Substitutions in an antibody Fv modelled against HypA

The target was the hydrogenase maturation factor HypA from Synergistales: MHEMSLVESVIESLLELKGQHGWKRIEKVTLHVGAMRQVIPDVMMFAYEVATEGTPLEGSRMEIKQIPMGFQCKGCLKEWGEDQMDFICPFCGSYEVNVLSGMELDIESVEVEEDHGESI

The starting binder was an antibody Fv: VH: EVQLLESGGGLVQPGGSLRLSCAASGFTFQSFSMSWVRQAPGKGLEWVSSIYRNGGYIYYADSVKGRFTISRDNSKNTLYLQMNSLRAEDTAVYYCARLGRDRSDDEDSQDVWGQGTTVTVSS VL: QAVLTQPASLSASPGASASLTCTLRSGINVGDYDIYWYQQKPGSPPQYLLRYYTDSDKQQGSGVPSRFSGSKDASANAGILLISGLQSEDEADYYCMIAQIKRWVFGGGTKLTVL

The modelled site centred on the HypA loop from Glu53 to Glu58. Beside it lay two helical stretches, one carrying Met4, Glu8, Ile11, Leu15 and Lys18, the other Phe46, Glu49, Val50 and Ala51. Binder residues are marked HC (heavy chain) or LC (light chain) and numbered sequentially along each chain; unmarked residues belong to HypA. All structures and effects on binding were computed, and none was measured. Each mutant was built on and compared with the running best, initially the starting Fv.

HC Ser33Glu/HC Arg101Lys replaced a serine hydrogen-bonded to Glu53 and an arginine that only grazed Glu58. The mutant ranked lower and gave no reliable pose. A glutamate facing Glu53 may have been repelled, although the two substitutions were not separated.

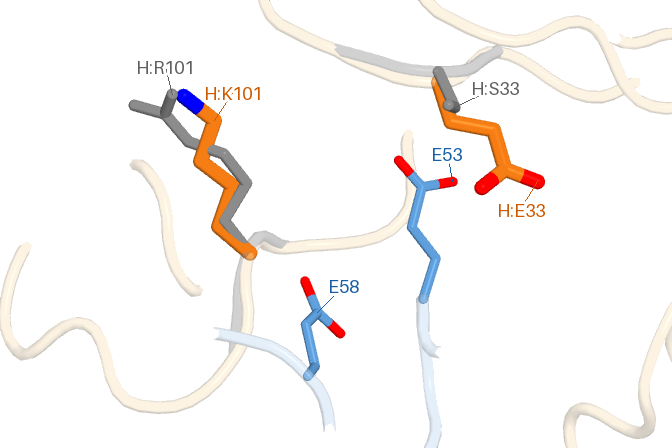
HC Ser33Glu/HC Arg101Lys overlaid on the earlier pose near Glu53 and Glu58, with old side chains gray, new ones orange and target residues blue. Here and below, any dashes link polar atoms that lie close in one sampled model; the description keeps to bonds found in a majority of the models.

LC Asp32Phe put an aromatic ring in place of an aspartate resting against Leu15. It was predicted to be harmful. The complex could not be modelled with confidence, so the contacts did not explain why a hydrophobic residue fared poorly beside a leucine.

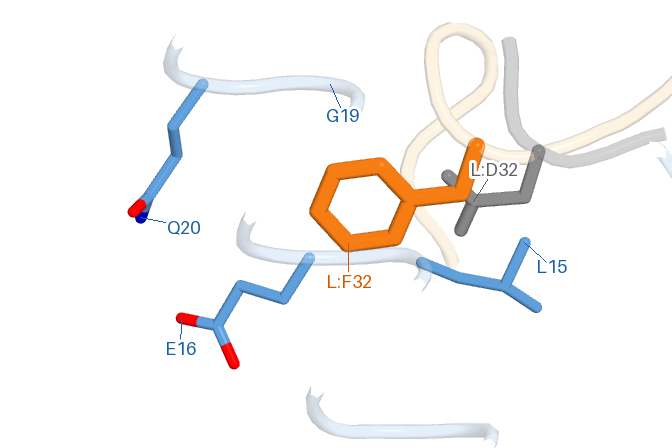
LC Asp32Phe with Leu15, Glu16, Gly19 and Gln20.

HC Arg103Gln/LC Ile101Leu altered both CDR3 loops. The arginine had hydrogen-bonded to the Thr55 backbone and touched Pro56, close to the like charge of Arg25, while the isoleucine had packed against Glu8, Ile11 and Ala51. The pair ranked lower, with no dependable pose. Any relief of repulsion may have been outweighed by a lost hydrogen bond or a poorer fit of leucine.

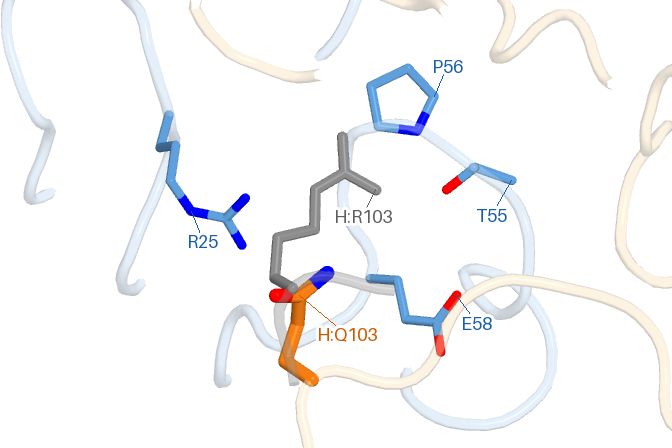
HC Arg103Gln overlaid on the earlier pose, with Arg25, Thr55, Pro56 and Glu58.

LC Ala99Leu enlarged a CDR3 side chain lying on Gly54. This mutant ranked far higher and became the running best. The leucine still contacted Gly54, and LC Lys102 gained a salt bridge to Glu53. Meanwhile, HC Tyr52 lost its hydrogen bond to Glu49, HC Tyr57 its contact with Ala47, and HC Tyr59 its contact with Val50. Because glycine has no side chain, leucine probably filled space over the loop that alanine had left open.

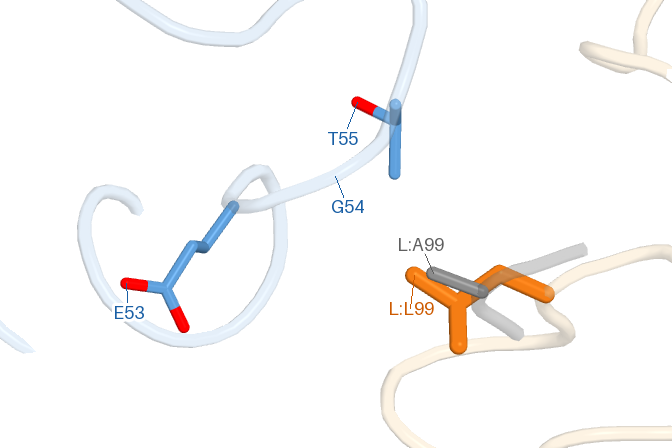
LC Ala99Leu with Glu53, Gly54 and Thr55.

HC Ser33Ala/HC Tyr57Leu removed the hydroxyl bonded to Glu53 and a CDR2 ring covering Met1, Met4, Phe46 and Val50. The combination was predicted to be very harmful, and no trustworthy pose emerged. Alanine cannot make that hydrogen bond and leucine offers less surface than tyrosine, so either could have been responsible.

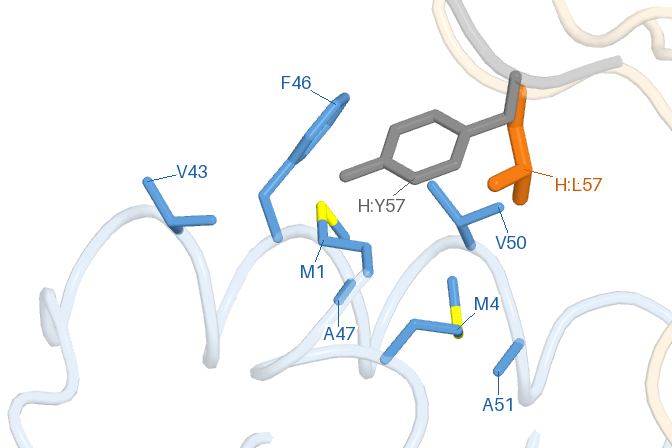
HC Tyr57Leu overlaid on the earlier pose, with residues including Met1, Met4, Phe46 and Val50.

HC Tyr52Phe/LC Ile101Val trimmed a tyrosine touching Phe46, Val50 and Glu53, and the isoleucine against Glu8, Ile11 and Ala51. It ranked far lower and could not be placed reliably. Only a hydroxyl and a methyl group had been removed, suggesting that at least one position was sensitive to small changes.

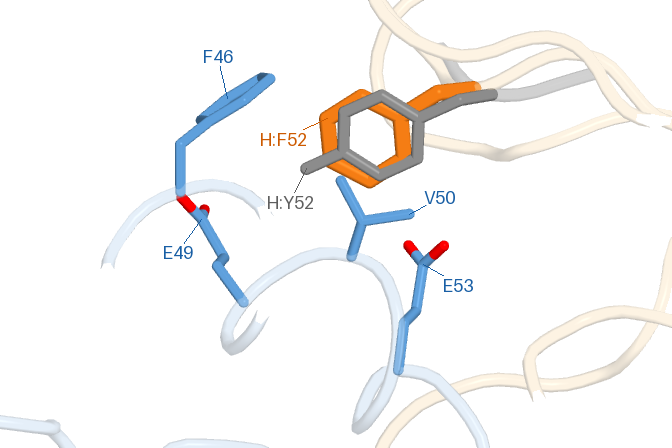
HC Tyr52Phe with Phe46, Glu49, Val50 and Glu53.

HC Tyr57Pro/LC Asp57Tyr replaced the ring on the Met1, Met4, Phe46 and Val50 patch, along with an aspartate that had no stable target contact. This mutant ranked far below the running best. It adopted a different pose, with the proline on Thr55 and the new tyrosine against His2 and Arg37. Loss of the HC ring may have undermined the original arrangement, though the LC substitution could also have favored the shift.

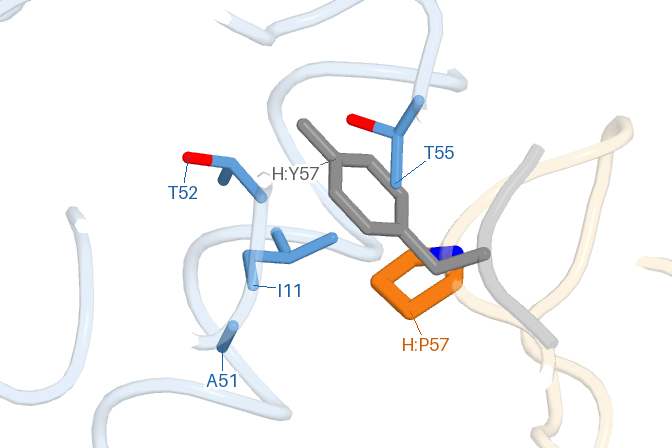
HC Tyr57Pro with Ile11, Ala51, Thr52 and Thr55, the earlier binder overlaid on the new pose.

In LC Asp34Gly/LC Tyr53Leu, both original residues had touched Pro56, and the tyrosine had also packed against and hydrogen-bonded to Lys18. The pair was predicted to be strongly harmful, and its pose was uncertain. Together the substitutions probably stripped packing from Pro56, and leucine had no hydroxyl to offer Lys18.

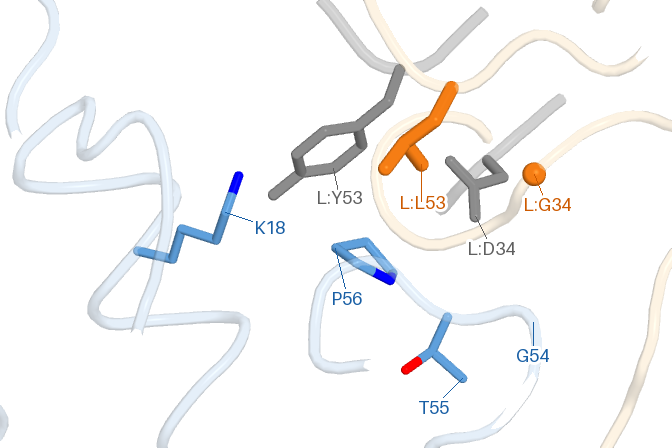
LC Asp34Gly/LC Tyr53Leu with Lys18, Gly54, Thr55 and Pro56.

HC Asp102Val removed a negative charge near Glu58, to which this CDR3 residue made a backbone hydrogen bond. The substitution was predicted to be harmless, ranking about level, and the running best was unchanged. Valine kept the bond and packed against Gly54 and Glu58. Its neighbour HC Arg103 gained a backbone hydrogen bond to Glu58, but lost its bond to Thr55 and came up against the positive Arg25. These gains and costs may have cancelled.

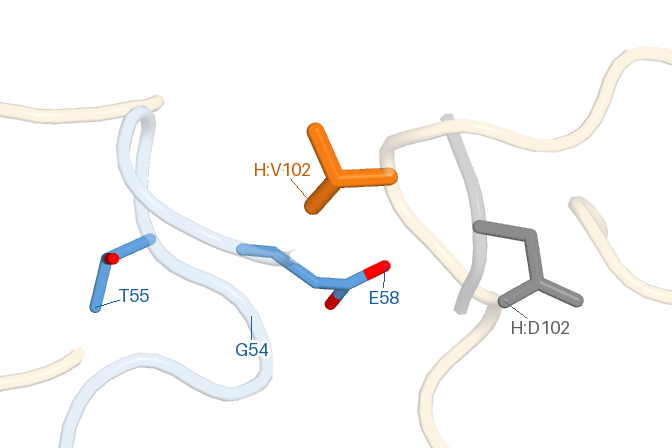
HC Asp102Val with Gly54, Thr55 and Glu58, the earlier binder overlaid on the new pose.

LC Asp34Ala shortened the CDR1 residue lying against Pro56. It ranked lower. Alanine still reached Pro56, but among several shifts elsewhere, LC Asp32 left Leu15, and HC Arg103 lost its Thr55 hydrogen bond and approached Arg25. The smaller side chain may have supported this part of the interface less well.

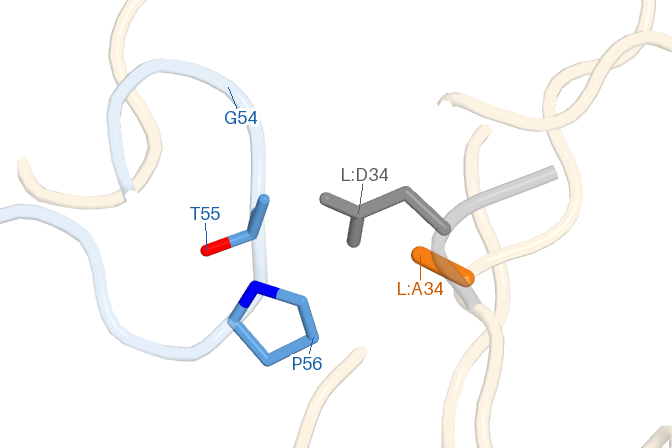
LC Asp34Ala with Gly54, Thr55 and Pro56.

HC Asp102Val/LC Asp34Tyr replaced both the aspartate near Glu58 and the one on Pro56. The mutant ranked higher, and both substitutions joined LC Ala99Leu in the running best. The tyrosine spanned Thr55 and Pro56, while the valine again lay against Gly54 and Glu58. HC Arg103, now near Arg25, exchanged its Thr55 hydrogen bond for bonds to Pro56 and Glu58. Since the valine alone had been neutral, the gain probably came from the tyrosine's broader cover of the loop, alone or in concert with the valine.

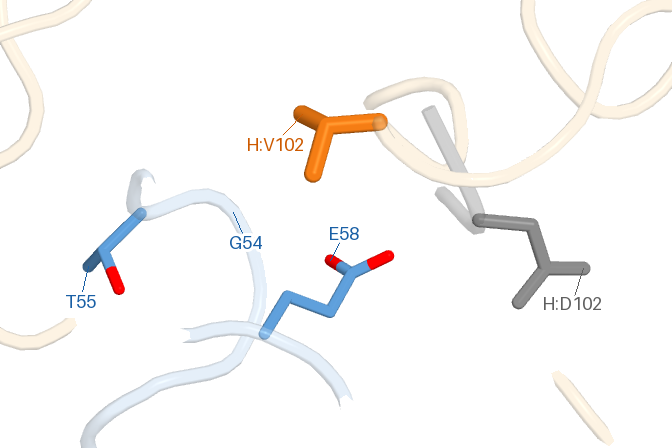
HC Asp102Val in the double mutant, with Gly54, Thr55 and Glu58 and the earlier binder overlaid on the new pose.

HC Ser33Asn/LC Leu99Trp enlarged the serine bonded to Glu53 and the leucine over Gly54. This combination was predicted to be harmful. Asparagine kept the Glu53 bond, and tryptophan stayed on Gly54 while hydrogen-bonding to the Glu53 backbone. HC Asn54 gained packing with Phe46 and LC Lys102 a salt bridge to Glu8, but HC Tyr52 lost contact with Phe46 and Glu53, and HC Arg103 lost its bond to Pro56. The added bulk may have displaced useful neighbours.

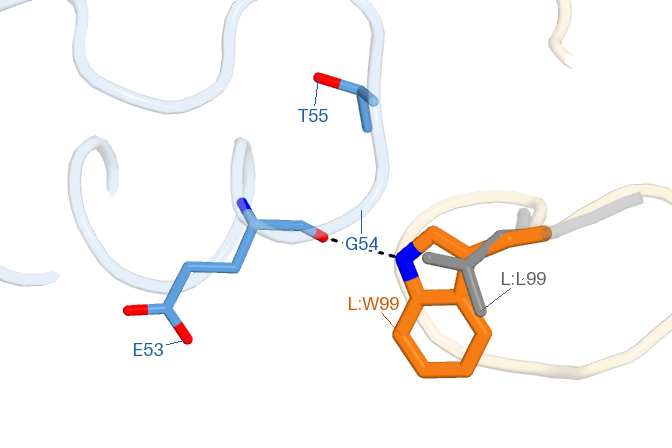
LC Leu99Trp with Glu53, Gly54 and Thr55.

LC Tyr34Val swapped the ring on Thr55 and Pro56 for a short, branched side chain. The mutant ranked lower. Valine touched the same two residues, but LC Asp32 lost Leu15, LC Ile101 lost Ile11, and HC Arg103 lost a backbone hydrogen bond to Glu58. Taken with the alanine result, this suggested that hydrophobicity alone was insufficient and that the ring's size or shape mattered.

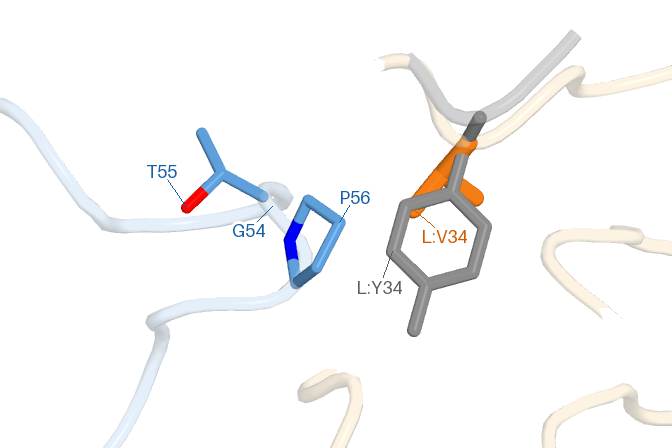
LC Tyr34Val with Gly54, Thr55 and Pro56.

HC Asn54Tyr/HC Val102Leu changed an asparagine in marginal contact with Phe46 and the valine against Gly54 and Glu58. It ranked below the running best. The tyrosine still only brushed Phe46, whereas the leucine kept the valine's contacts and added Thr55. HC Arg103 lost its hydrogen bonds with Glu58, and HC Tyr52 its packing with Glu53, perhaps because one or both larger residues crowded them.

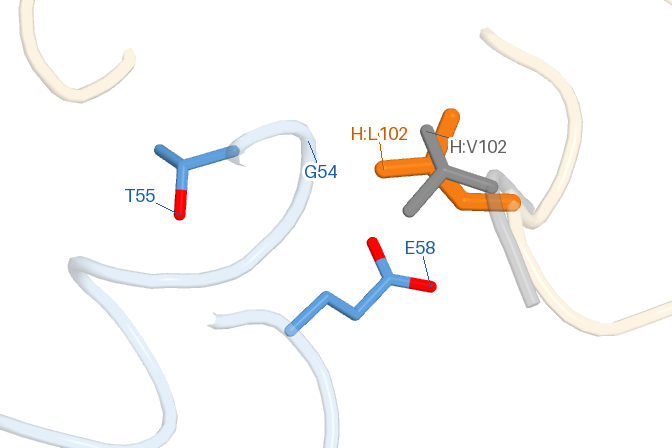
HC Val102Leu with Gly54, Thr55 and Glu58.

HC Tyr57Leu/LC Tyr53Trp replaced the tyrosine covering Met1, Met4, Phe46 and Val50 and the one engaging Lys18 and Pro56. The result ranked far lower. Leucine retained Phe46 and Val50 but reached neither methionine, and tryptophan preserved the packing without the Lys18 hydrogen bond. HC Arg103 traded bonds to Pro56 and Glu58 for contacts with Ile26, Glu27 and Gly59. Reduced hydrophobic cover and the missing Lys18 bond were both plausible causes.

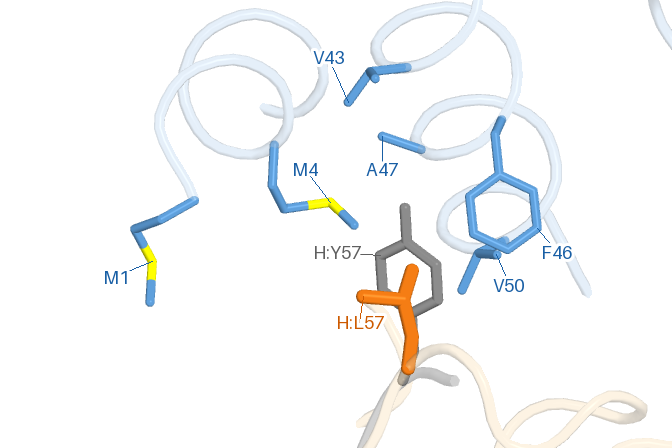
HC Tyr57Leu with Met1, Met4, Val43, Phe46, Ala47 and Val50.

The best design overall, HC Asp102Val/LC Asp34Tyr/LC Ala99Leu, ranked far higher than the start, and its interface was predicted with moderate confidence: VH: EVQLLESGGGLVQPGGSLRLSCAASGFTFQSFSMSWVRQAPGKGLEWVSSIYRNGGYIYYADSVKGRFTISRDNSKNTLYLQMNSLRAEDTAVYYCARLGRVRSDDEDSQDVWGQGTTVTVSS VL: QAVLTQPASLSASPGASASLTCTLRSGINVGDYYIYWYQQKPGSPPQYLLRYYTDSDKQQGSGVPSRFSGSKDASANAGILLISGLQSEDEADYYCMILQIKRWVFGGGTKLTVL

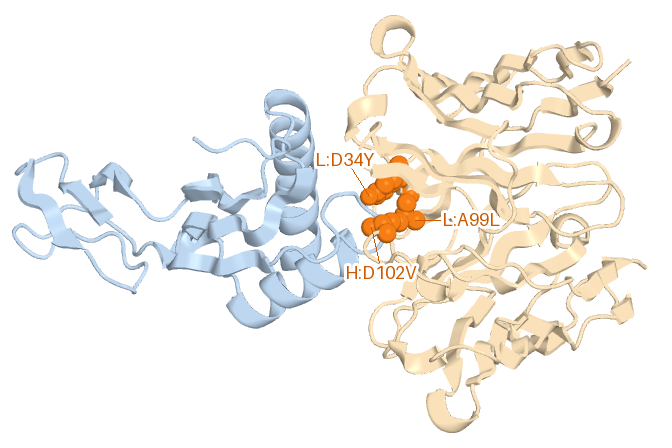
The final complex, with HypA pale blue, the Fv pale orange and side chains that differ from the start as orange spheres.

The predictions favored a binder that closely covered the Gly54 to Pro56 stretch of HypA. The clearest preferences were for leucine over alanine at LC 99 and for tyrosine over smaller residues at LC 34. HC 102 accepted aspartate or valine, both of which bonded to Glu58 through the backbone, and LC 32 favored aspartate over phenylalanine.

Around this core, the favored design kept HC Tyr52 and HC Tyr57 on the hydrophobic surface around Phe46 and Val50, LC Ile101 against Ile11 and Ala51, and HC Arg103 along the loop backbone. Hydroxyl-bearing HC Ser33 and LC Tyr53 met Glu53 and Lys18, respectively. Support for these residues came only from paired substitutions, so their individual importance remained uncertain. With that caveat, the predictions argued against trimming these side chains, removing their hydrogen-bonding groups, or adding further bulk at LC 99 and HC 102, where new contacts came with losses nearby.